Engineer: The target is a DUF493 family protein from a Myxococcales bacterium: MTSTPTPPHPRTAPSRDALLAVHDFPGEFIIKVFGPGPEQSDFNTRAAALAREVIRDEARITTRERVTPSGAKVCVTLEMHVLTVEEVEQVYARLYTLRDLLMIL

The starting binder is a nanobody, numbered sequentially along its chain: QVQLQESGGGLVQAGGSLRLSCAASGTTDDILINGWYRQAPGKERELVAGITRHGFTYYADSVKSRFTISRDNAKNTVYLQMNSLKPEDTAVYYCAALTFERLEYGYWGQGTQVTVSS

Predicted complex (target, then binder):
């Protein structure tokens, strides 16, 4: 192999059982969404908008961005106060519609 | 910067168990995913198991139900419990960590040999 492999990431949202096992609801939930950087795309804006379609109360969601040193990638951090596990499931479902998505954690 | 140190490898008979440990130091709060990989002679390095910062786990099909990944955040240590070991599990096992600043490469330990005798 000519290059070091990167660790693979999950390709689907966590199951309801997994979410309930590690988090209490209502509560704080953080999702990190990775995609092309803001010089190459509007990925950051689209990711934040999808989350805000589910978490419509502005007081319950804050979004932050980090860009890699090269500028090639962005991490959009969604800091949410969620009321139910269903809200988290809906946010994941919306985010997985992003065609240029690298990973969601 | 993250440094990873594996331990717990060795020789074990088929059907036996081993527990691998991976101690992380440095900027460990930056870690997004911890993982275990293995490489057998003449083969490519392959994923064995991973755990996300939320604690969600995932496994290669070949090790499901036999191997369990877990993490102790207080000790910054990731474990791989390997049960019902088979000769085909023989490999060098590598601990890995993915951070945002090194998304393309990750951080890797030196590896620890696991040998399963028939």
């Amino acid at each position: 192999m000519t290059s070091t492999p990167t660790p693979p990431h999950p390709r689907t949202a966590p199951s309801r059982d997994a979410l309930l096992a590690v988090h209490d609801f209502p509560g704080e939930f953080i999702i990190k969404v990775f995609g092309p950087g803001p010089e190459q795309s509007d990925f950051n804006t689209r990711a934040a908008a999808l989350a805000r379609e589910v978490i419509r109360d502005e007081a319950r969601i804050t979004t932050r961005e980090r860009v890699t040193p090269s500028g090639a990638k962005v991490c959009v951090t969604l800091e949410m106060h969620v009321l139910t596990v269903e809200e988290v499931e809906q946010v994941y479902a919306r985010l997985y519609t992003l065609r240029d998505l690298l990973m969601i954690l | 910067q993250v440094q990873l140190q594996e331990s717990g490898g060795g020789l074990v008979q088929a059907g036996g168990s081993l527990r691998l440990s991976c101690a992380a130091s440095g900027t460990t709060d930056d870690i997004l995913i911890n993982g275990w990989y293995r490489q057998a002679p003449g083969k490519e390095r392959e994923l064995v198991a991973g755990i996300t910062r939320h604690g969600f786990t995932y496994y290669a099909d070949s090790v499901k139900s036999r191997f369990t990944i877990s993490r102790d955040n207080a000790k910054n240590t990731v474990y791989l419990q390997m049960n019902s070991l088979k000769p085909e599990d023989t490999a060098v096992y590598y601990c890995a960590a993915l951070t945002f600043e090194r998304l393309e490469y990750g951080y890797w330990g030196q590896g620890t040999q696991v040998t399963v005798s028939s």

Analyst: All structures and binding effects here are predictions from assessing modelled interfaces, not measurements.

Engineer: What does F56Y+L103N do to the binder?

Analyst: It is predicted to impair binding. Originally, F56 in CDR2 rests against target P14, A18, L19 and V22, and L103 in CDR3 against target F34 and K73. Both mutations add polarity at largely greasy sites, but with no reliable pose, that explanation is tentative.

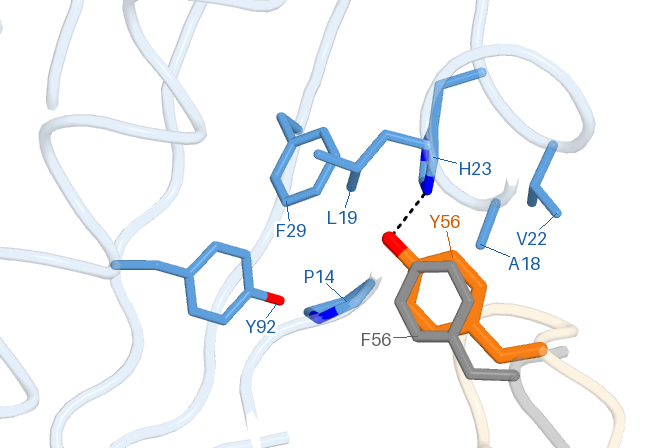
F56Y near target P14, A18, L19 and V22, with the old side chain gray, the new one orange and target residues blue. Here and below, any dashes link polar atoms that lie close in one sampled model; the text follows the consensus of the predictions, so the two can differ.

Engineer: And L32I+H54F?

Analyst: This mutant underperforms in silico. L32 in CDR1 normally touches target F34 and L105, while H54 in CDR2 hydrogen-bonds to target H23 and the I30 backbone. Phenylalanine cannot make those side-chain bonds, though the mutant's placement is too uncertain to interpret.

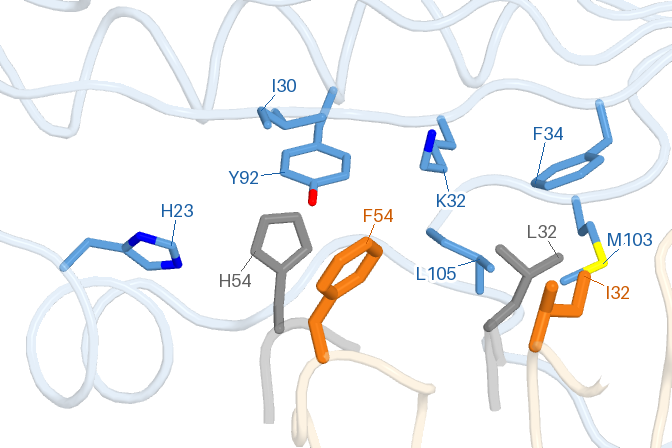
L32I+H54F amid target H23, I30, F34 and L105.

Engineer: How about L32D+I33V, both in CDR1?

Analyst: The pair is predicted to be harmless, without a gain, so the starting design stays. D32 trades contact with target F34 for a salt bridge to target K32. The shorter V33 keeps target L105 but loses H9. The new charge pairing may offset the lost packing.

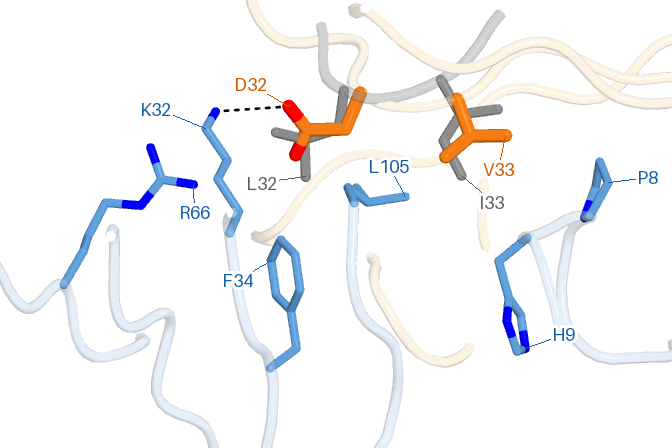
L32D+I33V beside target H9, K32, F34 and L105.

Engineer: What happens with L32Y+Y58M+L98P?

Analyst: A predicted loss, with no dependable structure to explain it. Methionine removes the CDR2 tyrosine that lies along target P8, H9 and P10 and hydrogen-bonds to the P8 backbone. Proline could distort CDR3 where L98 meets target P7 and M103, and Y32 adds bulk. Any could contribute.

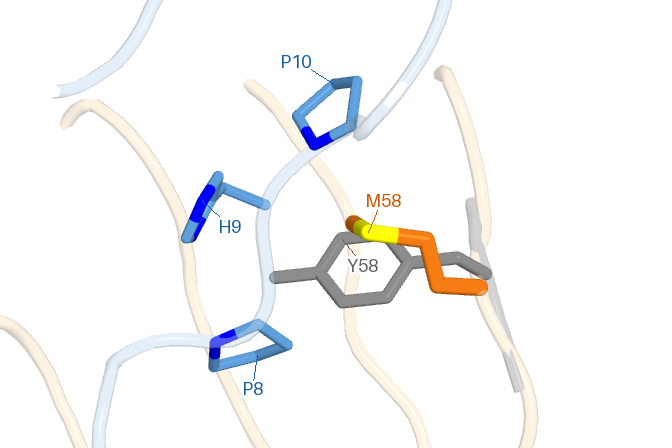
Y58M next to target P8, H9 and P10.

Engineer: And A96L+F100W+L103E in CDR3?

Analyst: They are expected to reduce affinity. L96 touches target P8 instead of P7. W100 keeps most of phenylalanine's contacts, including target F34, R66 and C75, swapping V67 for K73. E103 forms a salt bridge with target K73 but gives up F34, possibly a poor exchange.

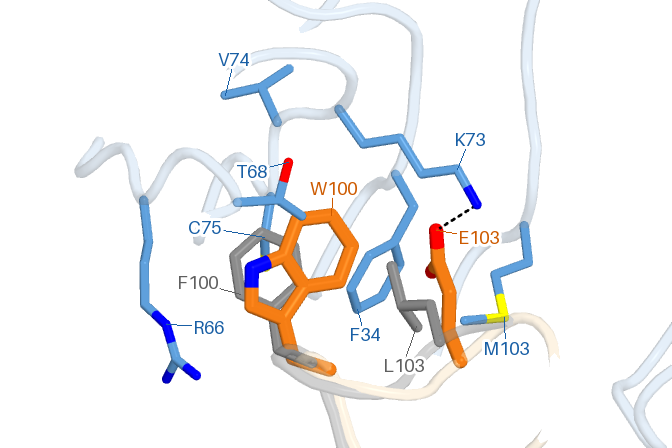
F100W+L103E among target F34, R66, K73 and C75.

Engineer: What about R53F+H54Q+L103S?

Analyst: This is a large predicted gain, and it becomes the best design so far. R53 in CDR2 held a positive charge close to target K32. Phenylalanine removes that repulsion and nestles against target I30, K32 and L105. Q54 loses histidine's contacts with target H23 and F29 but hydrogen-bonds to the backbones of both I30 and L105. S103 leaves target F34 and hydrogen-bonds to K73. Charge relief and better packing are plausible causes, but no mutation is isolated.

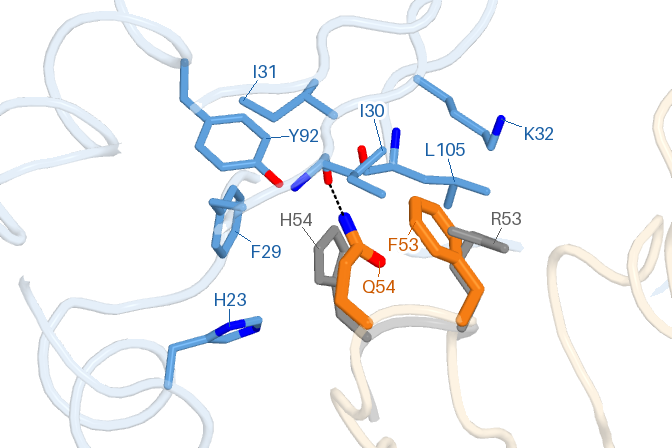
R53F+H54Q near target H23, I30, K32 and L105.

Engineer: On that new background, what does L98I+F100L do?

Analyst: Predicted binding is essentially unchanged, and the pair is not kept. I98 touches target P7 as leucine did. L100 loses target V67 and V74 but retains F34, R66, T68 and C75, suggesting that an aromatic ring is not essential there.

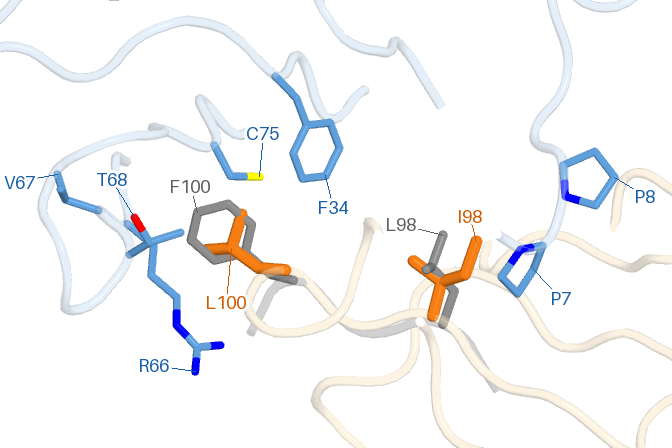
L98I+F100L with target P7, F34, R66, T68 and C75.

Engineer: And F53A+F100N?

Analyst: That is predicted to impair binding severely. A53 no longer reaches target I30, K32 or L105, and N100 replaces broad packing with a hydrogen bond from its backbone to target R66. Stripping both hydrophobic patches probably explains it, although the binder's Y58 and S103 also lose hydrogen bonds.

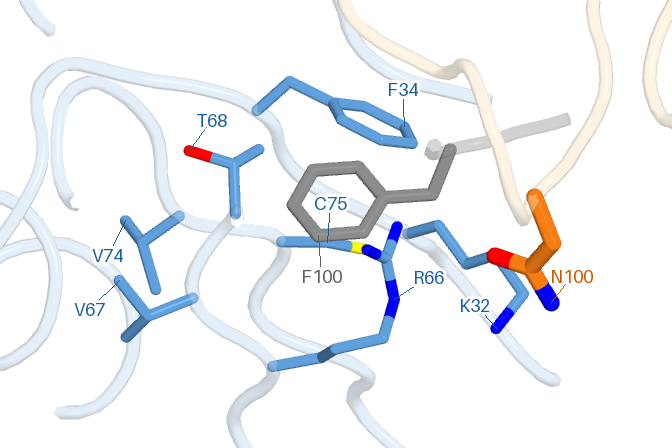
F100N facing target F34, R66, V67, T68 and C75.

Engineer: How does F53D+G55E fare?

Analyst: It underperforms badly in silico. D53 forms a salt bridge with target K32 but gives up the ring's packing. E55 finds no lasting partner where glycine grazed target V22, and binder Q54 loses its bonds to the target backbone. Replacing the flexible glycine may disturb the CDR2 turn.

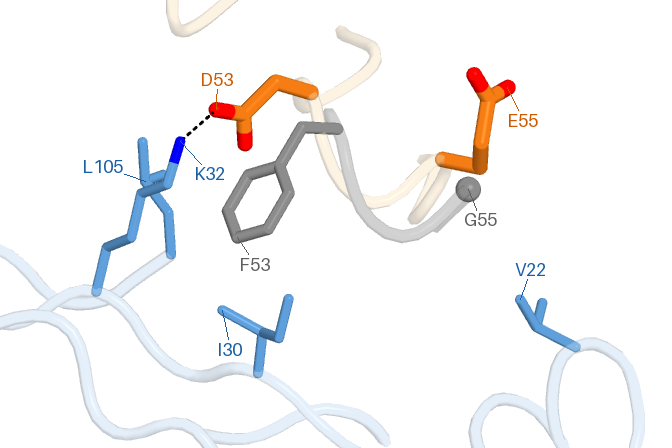
F53D+G55E near target V22, I30, K32 and L105.

Engineer: What about F53P+S103M?

Analyst: The combination is predicted to be harmful. P53 keeps target L105 but loses I30 and K32. M103 replaces serine's hydrogen bond with packing against target F34, K73 and M103, which apparently does not make up for the change in CDR2.

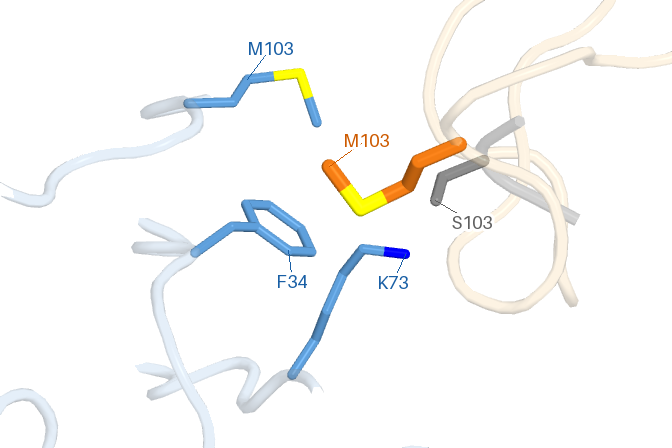
S103M beside target F34, K73 and M103.

Engineer: And F53D+R102E+S103L?

Analyst: It comes out about level in silico and is not adopted. D53 again pairs with target K32, E102 in CDR3 only brushes target K73 where arginine had no stable contact, and L103 lies against target F34, K73 and L102. The binder also shifts, bringing its T52 onto target L105 and Q54 onto I30. Aspartate at 53 can thus be accommodated in some combinations, perhaps through compensating packing.

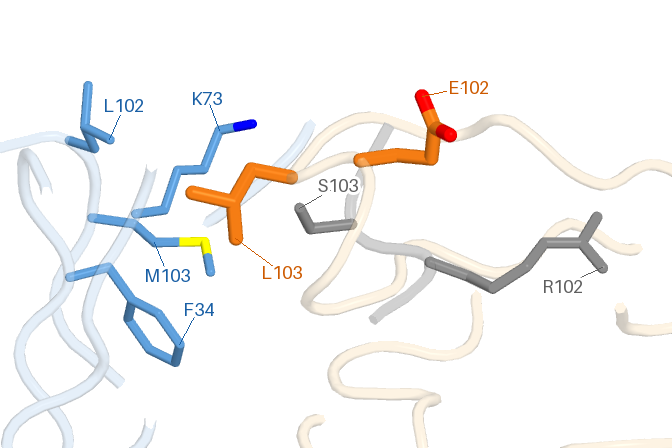
R102E+S103L near target F34, K73 and L102.

Engineer: What does T57P+S103L give?

Analyst: It is expected to enhance affinity and becomes the best design so far. The restored leucine exchanges serine's hydrogen bond for nonpolar contact with target F34 and K73. Neither threonine nor proline at CDR2 position 57 steadily touches the target. Leucine offers the visible explanation, but proline might help by stiffening the loop.

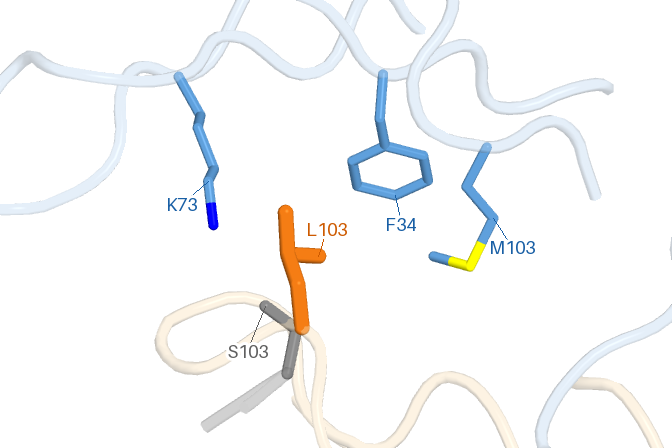
S103L alongside target F34, K73 and M103.

Engineer: Building on that, how about T28I+Y105F?

Analyst: This mutant outperforms in silico and is carried forward. F105 in CDR3 stays against target P8 but loses tyrosine's hydrogen bond to its backbone, while binder Y58 gains packing on that proline. Position 28 in CDR1 has no persistent contact before or after. The contacts do not clearly explain the gain.

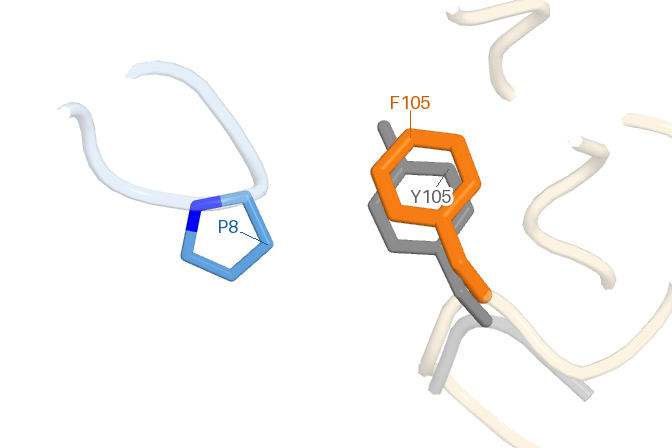
Y105F next to target P8.

Engineer: And L103G+F105D?

Analyst: A predicted loss. Glycine has no side chain to reach target F34 and K73, and aspartate loses touch with target P8. The binder's framework residues Y37 and R45 pick up contacts with the target's N-terminal prolines, seemingly too little to replace the hydrophobic side chains.

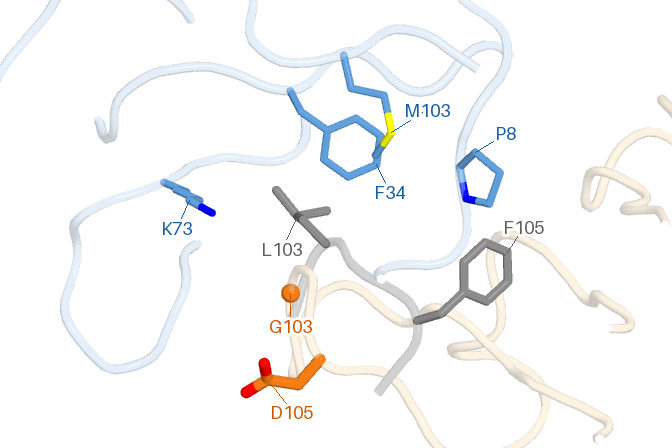
L103G+F105D with target P8, F34 and K73.

Engineer: What happens with F56L+L103W?

Analyst: It is predicted to impair binding. L56 keeps target P14, A18, L19, V22 and F29 but loses H23. W103 adds target L102 and M103 to leucine's contacts, yet the binder's L47, T52 and Y58 lose packing on the target's N-terminal segment. Extra bulk at one site may unsettle others.

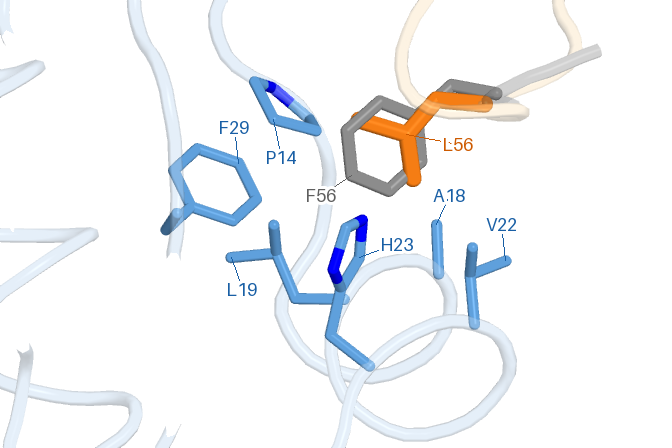
F56L among target P14, A18, L19, V22, H23 and F29.

Engineer: How about Q54E+F56I?

Analyst: These are expected to reduce affinity. E54 keeps the hydrogen bond to the target's I30 backbone and adds one to H23, but loses those glutamine now makes to Y92 and the L105 backbone. Unlike glutamine, a charged glutamate side chain cannot donate hydrogen bonds. I56 retains only target P14, so its branched shape seems a poor match for the helix surface.

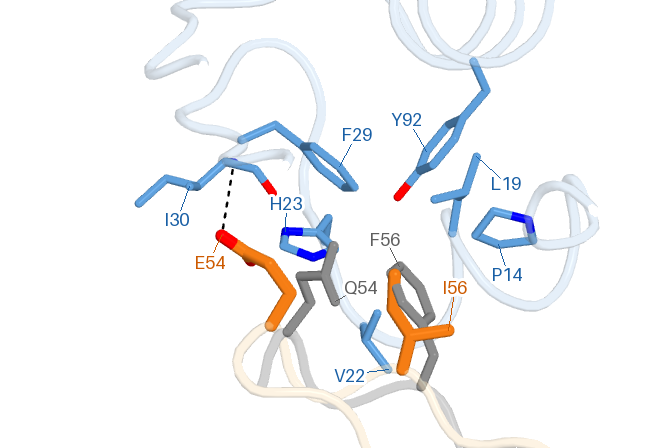
Q54E+F56I near target P14, H23, I30 and Y92.

Engineer: And I33G+Y59N?

Analyst: They are predicted to be very harmful. G33 gives up isoleucine's contacts with target H9 and L105, and N59 in CDR2 loses tyrosine's faint touch on target T6. The binder's L47, T52 and Q54 lose interactions too. Since valine was tolerated at 33 in an earlier pair, the gap left by glycine is a likely cause, though not an isolated one.

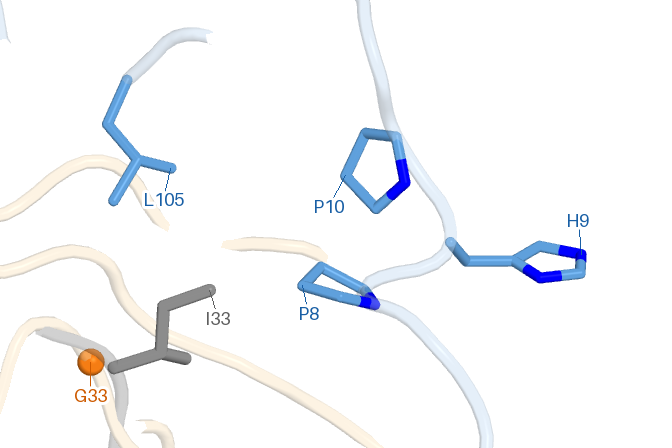
I33G beside target P8, H9, P10 and L105.

Engineer: What does F53P+Y58H do?

Analyst: It gives a large predicted loss. This time P53 has no sustained target contact. H58 only skims target P8 and H9, losing P10 and the hydrogen bond to the P8 backbone. Weakening both CDR2 contact sites together probably accounts for the drop.

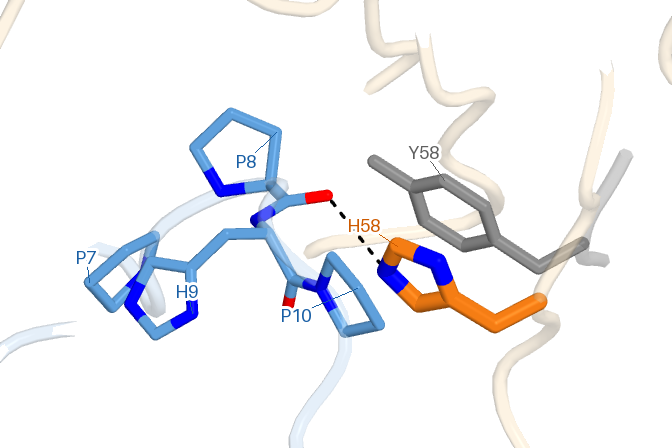
Y58H along target P8, H9 and P10.

Engineer: Which design is best overall?

Analyst: The one carrying T28I+R53F+H54Q+T57P+Y105F, with position 103 back to leucine. It far outperforms the starting design in silico, with a confidently modelled interface. Its sequence is: QVQLQESGGGLVQAGGSLRLSCAASGTIDDILINGWYRQAPGKERELVAGITFQGFPYYADSVKSRFTISRDNAKNTVYLQMNSLKPEDTAVYYCAALTFERLEFGYWGQGTQVTVSS

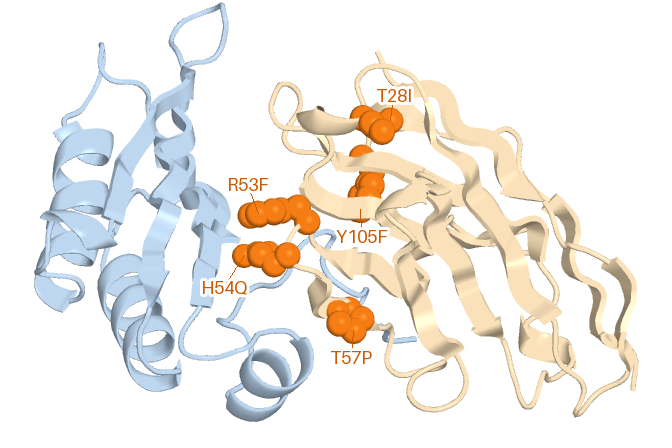
The final complex, with the target pale blue, the binder pale orange and side chains that differ from the start as orange spheres.

Engineer: So what does this target want from a binder?

Analyst: The predictions favor hydrophobic coverage supported by well-placed hydrogen bonds. In CDR2, that means phenylalanine at 53 against target I30, K32 and L105, and glutamine at 54 bonding to target Y92 and the I30 and L105 backbones. Phenylalanine at 56 covers the target's helix around A18, L19 and V22, and tyrosine at 58 follows target P8 to P10.

In CDR1, they favor an aliphatic side chain at 33 against target L105, while 32 appears to accept leucine or aspartate. In CDR3, they favor phenylalanine or leucine at 100 between target F34 and C75, leucine at 103 against target F34 and K73, and phenylalanine at 105 against target P8.

They argue against a positive charge at 53 beside target K32, against shrinking the hydrophobic contact residues to alanine or glycine, and against assuming more bulk helps. Salt bridges that replace packing at most break even in these mutants. Because every mutant combines changes, each single-position preference remains an inference.